# Mutating a minibinder against shikimate kinase

The target is shikimate kinase from Actinomycetes.

Target sequence: MSSSSRSVPAAERSAAAGGDGSERIFLVGLMGSGKSTVGRALAARLGRPYLDNDALLQQRTGLDAPALADLGRAALHDQESRQLHALLDTPAPYVAGVAASIADNPDDLGRIVDAGRVVYLRATPRTLARRVGRGQGRPWLDGDLLSTLNEMFAARDDVYRRVGHVVDTDGREPHEIAAELARLVGAG

Starting binder sequence: MKTREEILKDELAVLWQEWFDKGLSKNEIMDEVRAFSKENGMRKSKVLKFRFAWEKENGVRLP

In silico complex, binder last:
């Protein structure tokens, strides 16, 4: 029996650097968008780790969320940027949720655009407010929360839309969204 | 004499206009950005910078 010399299929999708959607997937979006839930489901479907960048920030700094907030906006954003750079140094592959404030940092936004595939989990402010409220055990729509989310959406929606693949998530289950994204990434 | 980057910027200017005229969706435009980046070895972030500059110069916005 002669050894086969046929080594590799002609069509290869494992290009080393910067292949579309093959190595790193970054989820962006406002609070309540489901980055963690969709991210974990997607990571499981792809057989790769999910990196919770907010938890990693807390681990790196030794500060919990209230203590990070007490730093003030500029210092918090600096710490979030430093954590993003650490995330980018983490070996691929993975799925990661990225802090919403990345919309305010065009250099860091460009870095994730170049390092992997950016996916914007988009929802209306009313949907986001209801999702956040349910996670806090509040069955009613909080008007102050809704007003805050309207402001954040107005400031950031356009930025996210212009740099990533947009998934409109209103009325959709996380597993459905994860399945769609897994097909998108697997198709190349 | 134009650099390779300047040549690609000029090619993109034609493509942005064509995609605007065709009414491509936001995700279709991102697909084209990724394809252009892959085919020409230009960083996606640079392609997007050229998009934003073209939009500003022409007073339009792609979706």
């Amino acid at each position: 029996m002669s050894s086969s010399s046929r080594s590799v299929p002609a069509a290869e999708r494992s290009a080393a650097a910067g292949g579309d959607g093959s190595e790193r997937i970054f989820l962006v979006g406002l609070m309540g968008s489901g980055k963690s839930t969709v991210g974990r489901a997607l990571a499981a479907r792809l057989g790769r780790p999910y990196l919770d960048n907010d938890a990693l920030l807390q681990q790196r700094t030794g500060l919990d969320a209230p203590a990070l907030a007490d730093l003030g906006r500029a210092a918090l954003h600096d710490q979030e940027s430093r954590q993003l750079h650490a995330l980018l140094d983490t070996p691929a592959p993975y799925v990661a949720g990225v802090a919403a404030s990345i919309a305010d940092n065009p250099d860091d936004l460009g870095r994730i655009v170049d390092a992997g595939r950016v996916v914007y989990l988009r929802a209306t402010p009313r949907t986001l407010a209801r999702r956040v409220g349910r996670g806090q055990g509040r069955p009613w729509l909080d008007g102050d929360l809704l007003s805050t989310l309207n402001e954040m959406f107005a400031a950031r929606d356009d930025v996210y839309r212009r740099v990533g693949h947009v998934v409109d998530t209103d009325g959709r289950e996380p597993h459905e969204i994860a399945a769609e994204l897994a097909r998108l990434v697997g198709a190349g | 004499m134009k650099t390779r980057e300047e040549i690609l910027k000029d090619e993109l200017a034609v493509l942005w206009q064509e995609w605007f005229d065709k009414g491509l969706s936001k995700n279709e435009i991102m697909d084209e950005v990724r394809a252009f980046s892959k085919e020409n070895g230009m960083r996606k972030s640079k392609v997007l910078k050229f998009r934003f500059a073209w939009e500003k110069e022409n007073g339009v916005r792609l979706p």

Every structure and binding outcome here is a computer prediction, not a measurement.

## Arg61Glu

Q: Does Arg61Glu improve predicted binding, or is it a liability?

A: It's a liability, so the starting design remains our template, the best design so far. The binder's Arg61, in the terminal loop, forms a salt bridge with the target's Asp158 while lying near its Arg162. The variant has no reliable pose, but glutamate plausibly turns the attraction to that aspartate into repulsion.

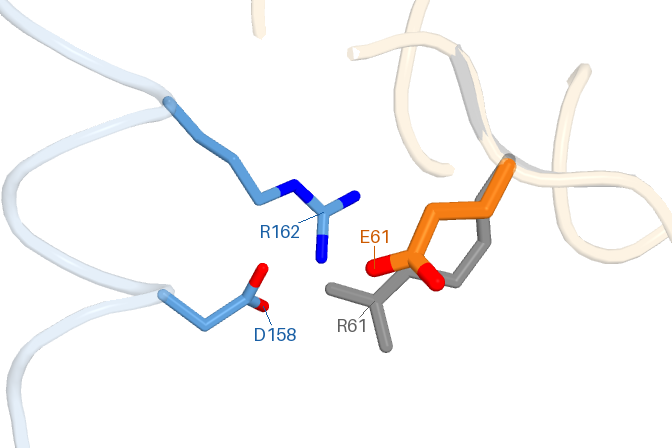
Arg61Glu is laid onto the template's pose beside Asp158 and Arg162, with the old side chain gray, the new one orange and target residues blue. Dashes in these pictures mark polar contacts in a single prediction; the discussion ignores those that don't recur across predictions.

## Lys26Gly, Asn27Gly, Lys44His and Arg61Ala

Q: Do Lys26Gly, Asn27Gly, Lys44His and Arg61Ala together raise predicted binding?

A: They don't; they lower it. In the template, Lys26 and Asn27 of helix 2 meet the target around His165 and Val166, and Lys44 of helix 3 hydrogen-bonds to the target's backbone at Val113 and Gly116. These side chains go along with the binder's Arg61, and the pose becomes uncertain, so we cannot single out a culprit.

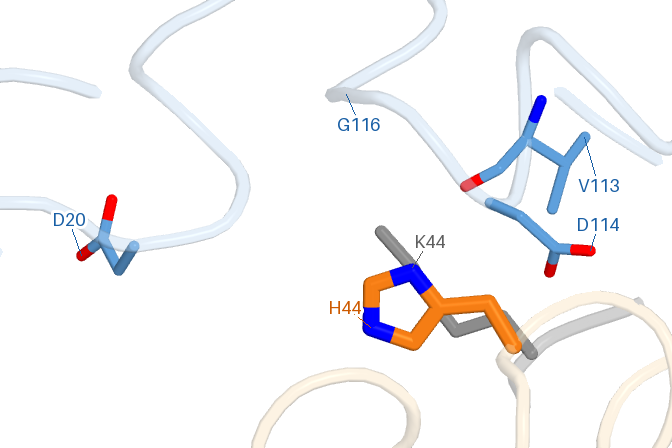
Lys44His is shown with the target's Asp20, Val113, Asp114 and Gly116.

## Ser45Glu

Q: With Ser45Glu, would the binder be expected to hold the target more firmly?

A: No, far less firmly. The binder's Ser45, on helix 3, nestles against the target's Gly110 and hydrogen-bonds to its Asp114 through both backbone and side chain. No dependable pose emerges for the variant. Glutamate is probably too long for this spot, and it would bring negative charge next to an aspartate.

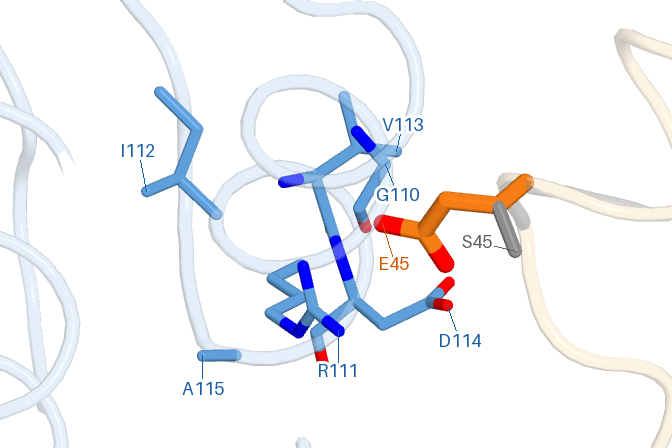
Ser45Glu is laid onto the template's pose beside the target's Gly110 through Ala115.

## Asn27Ile, Arg34Ile, Phe52Gln and Arg61His

Q: Is the variant with Asn27Ile, Arg34Ile, Phe52Gln and Arg61His a stronger or weaker predicted binder than the template?

A: Weaker, and its placement is unclear. The template's Asn27 hydrogen-bonds to the backbone of the target's Val166, which an isoleucine side chain cannot do. The binder's Arg34 and Phe52, resting against the target's Asp20 and Arg162 respectively, are also replaced, as is its salt-bridging Arg61. Any of these changes could matter.

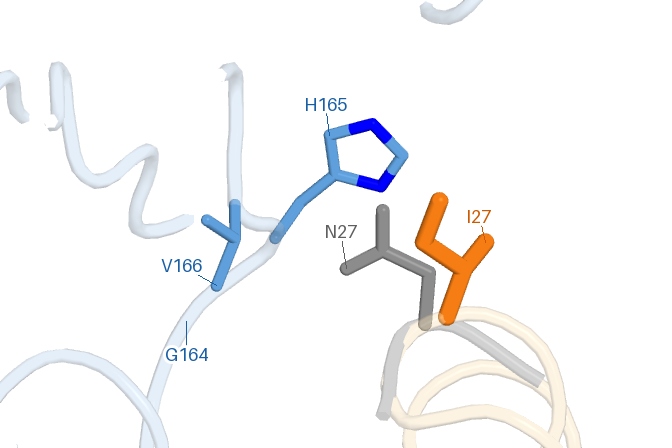
Asn27Ile is laid onto the template's pose near the target's Gly164, His165 and Val166.

## Glu11Ala

Q: Does Glu11Ala help or hinder predicted binding?

A: It helps, and this variant becomes the template. Position 11 lies on the binder's helix 1, where neither residue keeps a steady contact with the target, so contacts do not explain the gain. Alanine's preference for helices might contribute by steadying the fold.

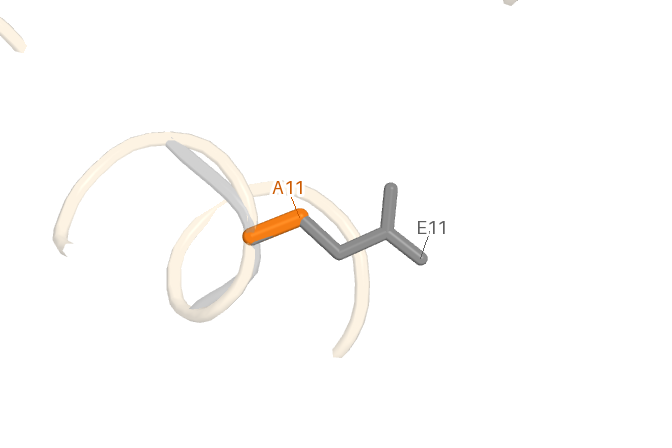
Glu11Ala is shown with the old binder laid onto the new pose and no target residue near enough to draw.

## Phe52Tyr

Q: Would you say Phe52Tyr raises predicted binding?

A: It doesn't; it lowers it. Either ring on the binder's helix 3 lies against the target's Arg162. With tyrosine, however, the pose shifts and the binder's Lys26 comes near the target's Arg161. That meeting of positive charges may be part of the cost.

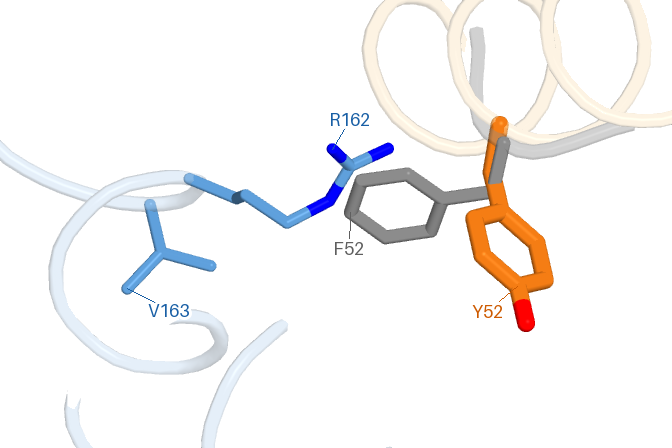
Phe52Tyr is shown with the target's Arg162 and Val163.

## Leu48Met

Q: Would Leu48Met give the binder a firmer predicted hold?

A: No, a looser one. The binder's Leu48, on helix 3, makes a hydrophobic contact with the target's Val163, whereas the variant cannot be placed with confidence. Methionine is also nonpolar, so leucine's branched, less flexible shape may be what suits this spot.

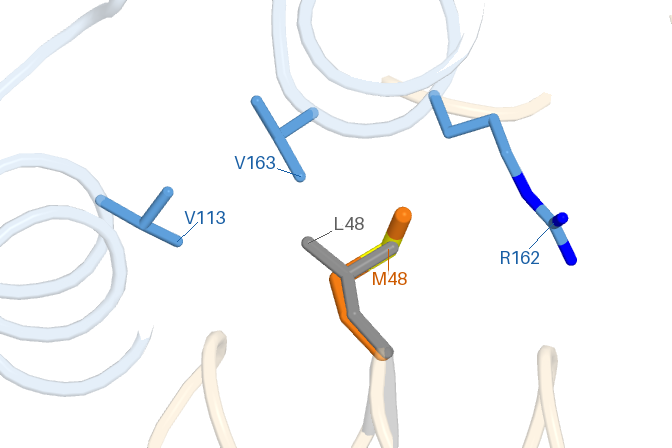
Leu48Met is shown with the target's Val113, Arg162 and Val163.

## Lys26Ile

Q: Is the Lys26Ile variant predicted to be stronger or weaker than the template?

A: Stronger, and the mutation is carried forward. The binder's Lys26 touches the target's Val166; isoleucine keeps that contact and also leans on the target's Arg161. The pose shifts, bringing the binder's Arg34 against the target's Arg117. Removing a positive charge near an arginine may matter as much as the added packing.

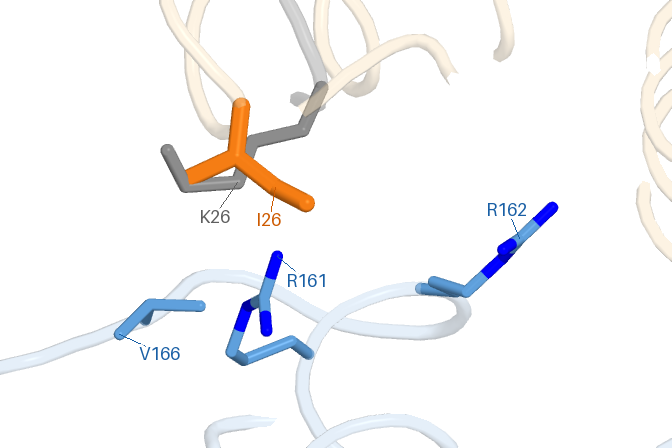
Lys26Ile is shown with the target's Arg161, Arg162 and Val166.

## Asn27Glu

Q: Is Asn27Glu an asset to predicted binding, or a liability?

A: A severe liability. The template's Asn27 fits against the target's His165 and Val166 and hydrogen-bonds to the latter's backbone. Asparagine's amide can both donate and accept hydrogen bonds, while glutamate's carboxylate only accepts. That difference, with the added length and charge, may explain why no convincing pose is found.

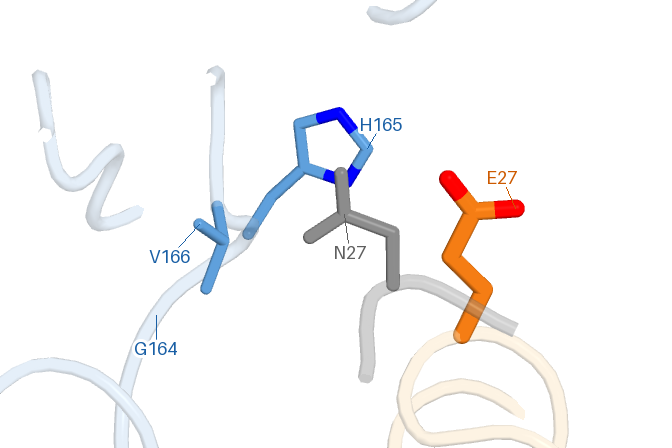
Asn27Glu is shown with the target's Gly164, His165 and Val166.

## Phe52Trp

Q: Does Phe52Trp raise predicted binding?

A: It doesn't; predicted binding is flat, and the template keeps Phe52. Tryptophan lies against the target's Arg162 just as phenylalanine does. Since this larger ring is tolerated, bulk alone is unlikely to explain tyrosine's setback; its hydroxyl is a likelier cause.

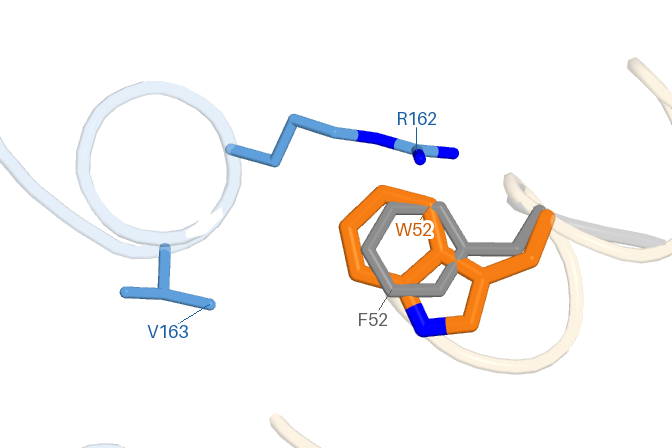
Phe52Trp is shown by the target's Arg162 and Val163, with the old binder laid onto the new pose.

## Pro63Asp

Q: With Pro63Asp, would the modelled binder hold on more firmly?

A: Yes, more firmly, and we have a new template. The binder's last residue, Pro63, only grazes the target's Arg161, whereas aspartate forms a salt bridge with it. This attraction seems to outweigh having the target's Asp158 nearby. The binder's Lys44 also gains packing against the target's Asp114.

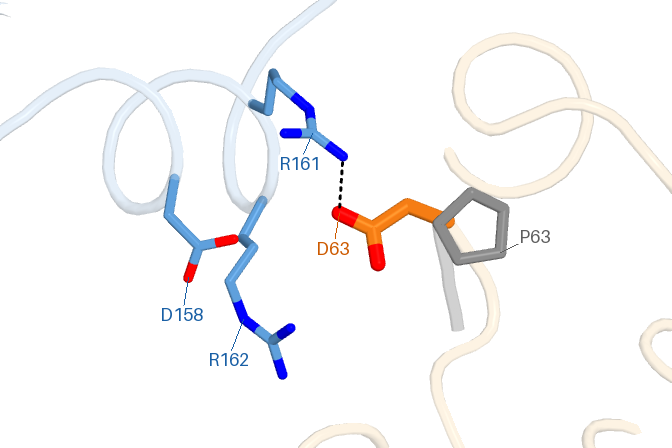
Pro63Asp is shown with the target's Asp158, Arg161 and Arg162.

## Arg34Trp, Arg43Asn, Phe52Tyr and Arg61Glu

Q: Do Arg34Trp, Arg43Asn, Phe52Tyr and Arg61Glu improve predicted binding, or harm it?

A: They harm it greatly. In a shifted pose, the binder's Trp34 merely brushes the target around Arg117, and its Asn43 keeps the contact with the target's Asp114. The target's Arg162 gains a backbone hydrogen bond with the binder's Tyr52 and a salt bridge with its Glu61, but that glutamate now faces a like charge in the target's Asp158. Phe52Tyr and Arg61Glu each hurt alone, though their shares here are unknown.

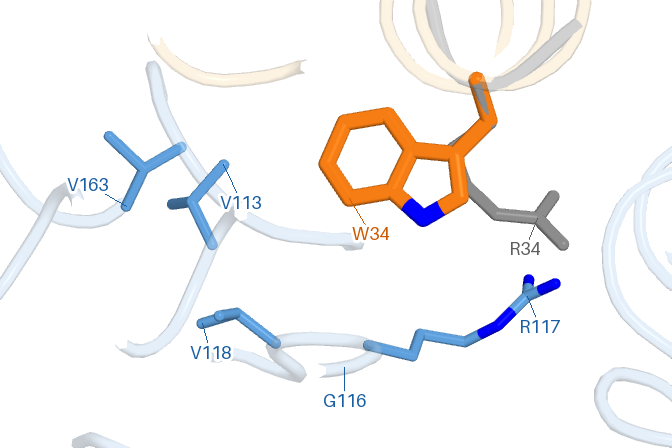
Arg34Trp is shown by the target's Gly116, Arg117 and Val118, with the old binder laid onto the new pose.

## Arg43Lys

Q: Can Arg43Lys raise predicted binding?

A: No, it stays level, and the template keeps Arg43. Either residue in this binder loop rests against the target's Asp114, although the binder's Lys44 loses its packing there. Lysine preserves the positive charge and long side chain, which probably makes it an adequate substitute.

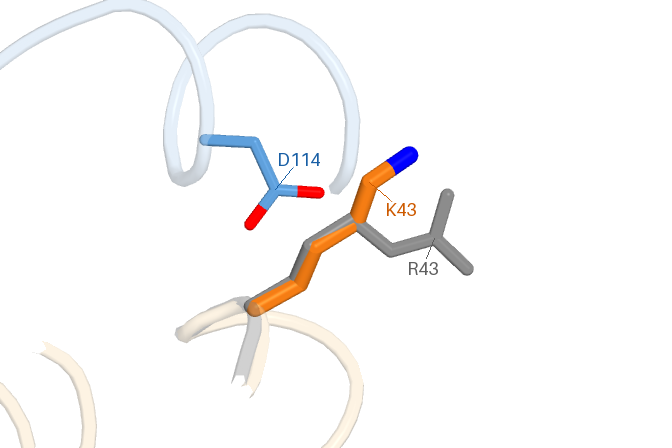
Arg43Lys is shown with the target's Asp114.

## Arg34Glu, Lys44Asn, Phe52Trp and Arg61Asn

Q: Would Arg34Glu, Lys44Asn, Phe52Trp and Arg61Asn tighten the predicted hold?

A: No, they loosen it greatly, leaving no trustworthy pose. Glutamate at binder position 34 might seem to suit the target's Arg117, but the target's Asp20 is also nearby. Meanwhile, asparagine lacks the reach and charge of the binder's Lys44 and Arg61. Phe52Trp is neutral alone, so suspicion falls on the other mutations as a group.

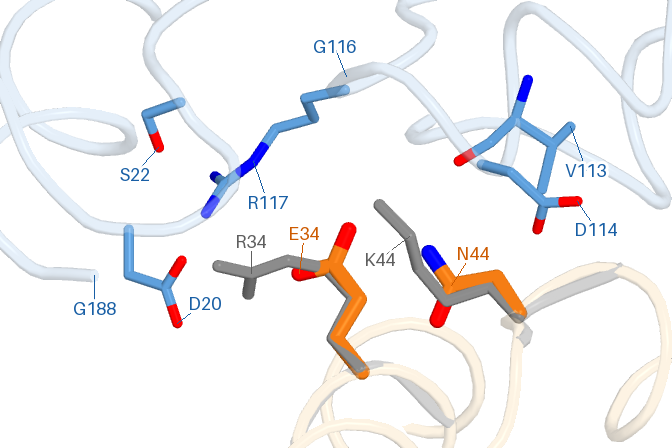
Lys44Asn and Arg34Glu are laid onto the template's pose near the target's Asp20, Val113, Asp114, Gly116 and Arg117.

## Trp16Phe, Phe20Lys, Ile26Ser and Asp63Pro

Q: Do Trp16Phe, Phe20Lys, Ile26Ser and Asp63Pro make a stronger or weaker predicted binder?

A: Stronger, and all four enter the template. Binder positions 16 and 20, on helix 1, have no lasting target contact before or after. Ser26 only skims the target's Arg161 and Val166, as Ile26 does in the outgoing template, and restoring Pro63 gives up the salt bridge to that arginine. The contacts do not explain the gain, and no single mutation can claim it.

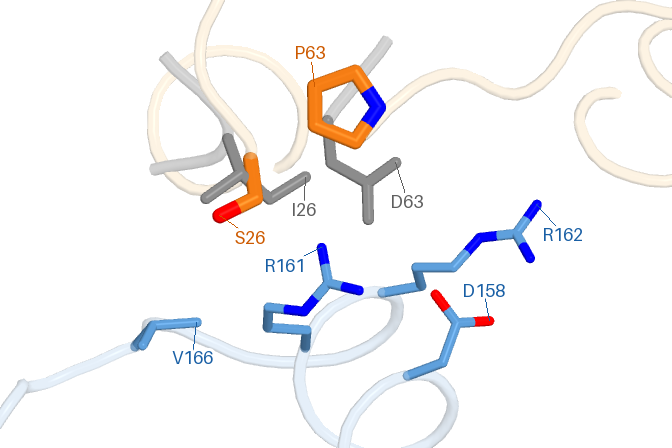
Asp63Pro and Ile26Ser are shown with the target's Asp158, Arg161, Arg162 and Val166.

## Arg51Gln

Q: Does Arg51Gln improve predicted binding, or is it a liability?

A: Neither; it's neutral, so Arg51 stays. This residue on the binder's helix 3 presses against the target's Arg162 despite their like charges. Glutamine removes the repulsion but hardly reaches that arginine, and the binder's Arg34 loses the salt bridge it makes with the target's Asp20 in this template. The effects may cancel.

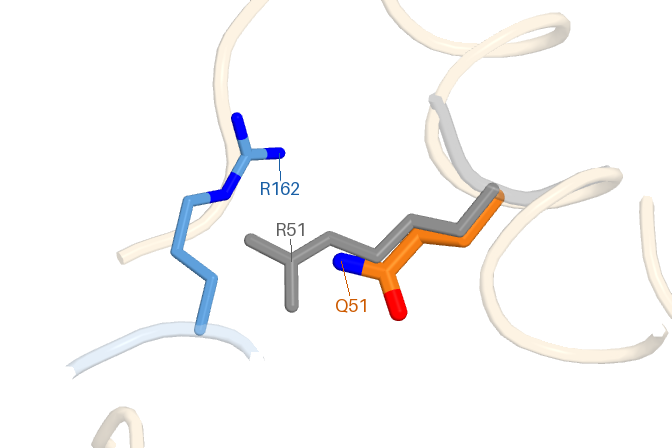
Arg51Gln is shown with the target's Arg162.

## Asn27Leu, Phe52Gln, Arg61Trp and Leu62Glu

Q: Do Asn27Leu, Phe52Gln, Arg61Trp and Leu62Glu raise predicted binding?

A: They don't; they lower it sharply. The pose shifts, and the binder's Leu27 touches the target's His165 and Leu184 without asparagine's hydrogen bond. Its Gln52 scarcely meets the target's Arg162, and its Trp61 loses the bridge to the target's Asp158. New contacts appear, including hydrogen bonds from the binder's Ser26 and a salt bridge from its Glu62 to the target's Arg122, but they apparently cannot compensate.

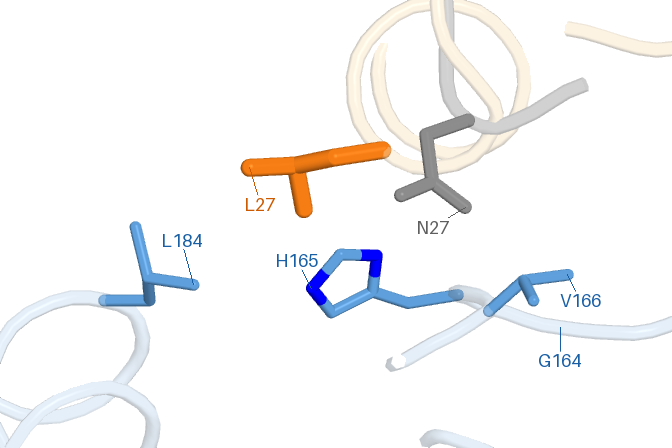
Asn27Leu is shown with the target's Gly164, His165, Val166 and Leu184.

## Met30Arg

Q: With Met30Arg, would the binder be expected to hold on more firmly?

A: No, far less firmly. The binder's Met30, on helix 2, lies against the target's Val163. Arginine keeps that contact and reaches the target's Gly164, while the binder's Ser26 gains a hydrogen bond to the backbone of the target's Arg161. These additions do not explain the loss; the likely cost is burying a charge against a nonpolar patch.

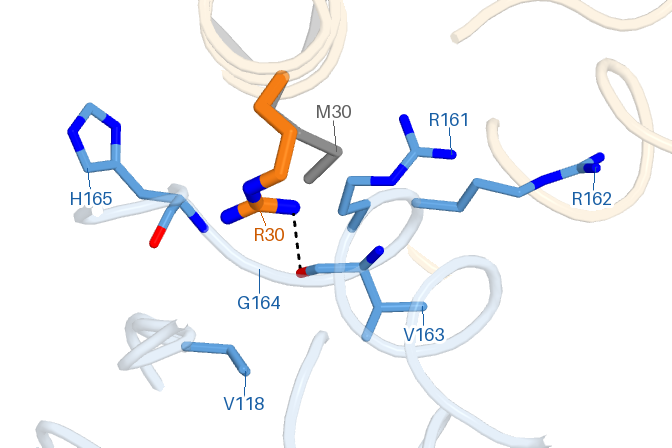
Met30Arg is shown with the target's Val118 and Arg161 through His165.

## What this target wants from a binder

The best design overall carries Glu11Ala, Trp16Phe, Phe20Lys and Lys26Ser relative to the start. It is predicted to bind far better than the starting design, with a confidently modelled interface.

Final binder sequence: MKTREEILKDALAVLFQEWKDKGLSSNEIMDEVRAFSKENGMRKSKVLKFRFAWEKENGVRLP

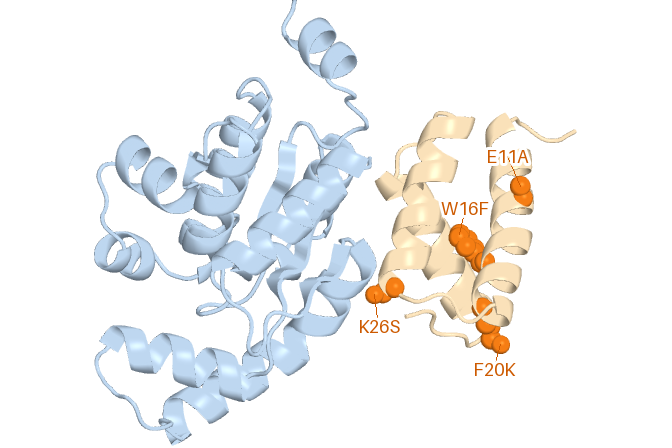
The final complex has the target in pale blue, the binder in pale orange and the side chains that differ from the start as orange spheres.

The predictions favor keeping the original central contacts. The target's Val163 appears to want nonpolar partners, the binder's Met30 and Leu48. Its Arg162 takes a phenylalanine or tryptophan ring at binder position 52 and a salt bridge from the binder's Glu55, which no variant tests.

Around these, the predictions favor well-fitted polar residues on the binder: Asn27 for the backbone of the target's Val166, a small Ser45 for its Asp114, and a positive Arg61 for its Asp158. The binder's Lys44 hydrogen-bonds to the target's backbone, though it is never mutated alone. Binder position 43 tolerates lysine, and position 51 glutamine.

The predicted gains come from the binder's periphery: an uncharged residue at position 26, alanine at 11, and aspartate at 63, which the best design does without. The predictions argue against glutamate at binder positions 27, 45 and 61, arginine at 30, methionine at 48 and tyrosine at 52.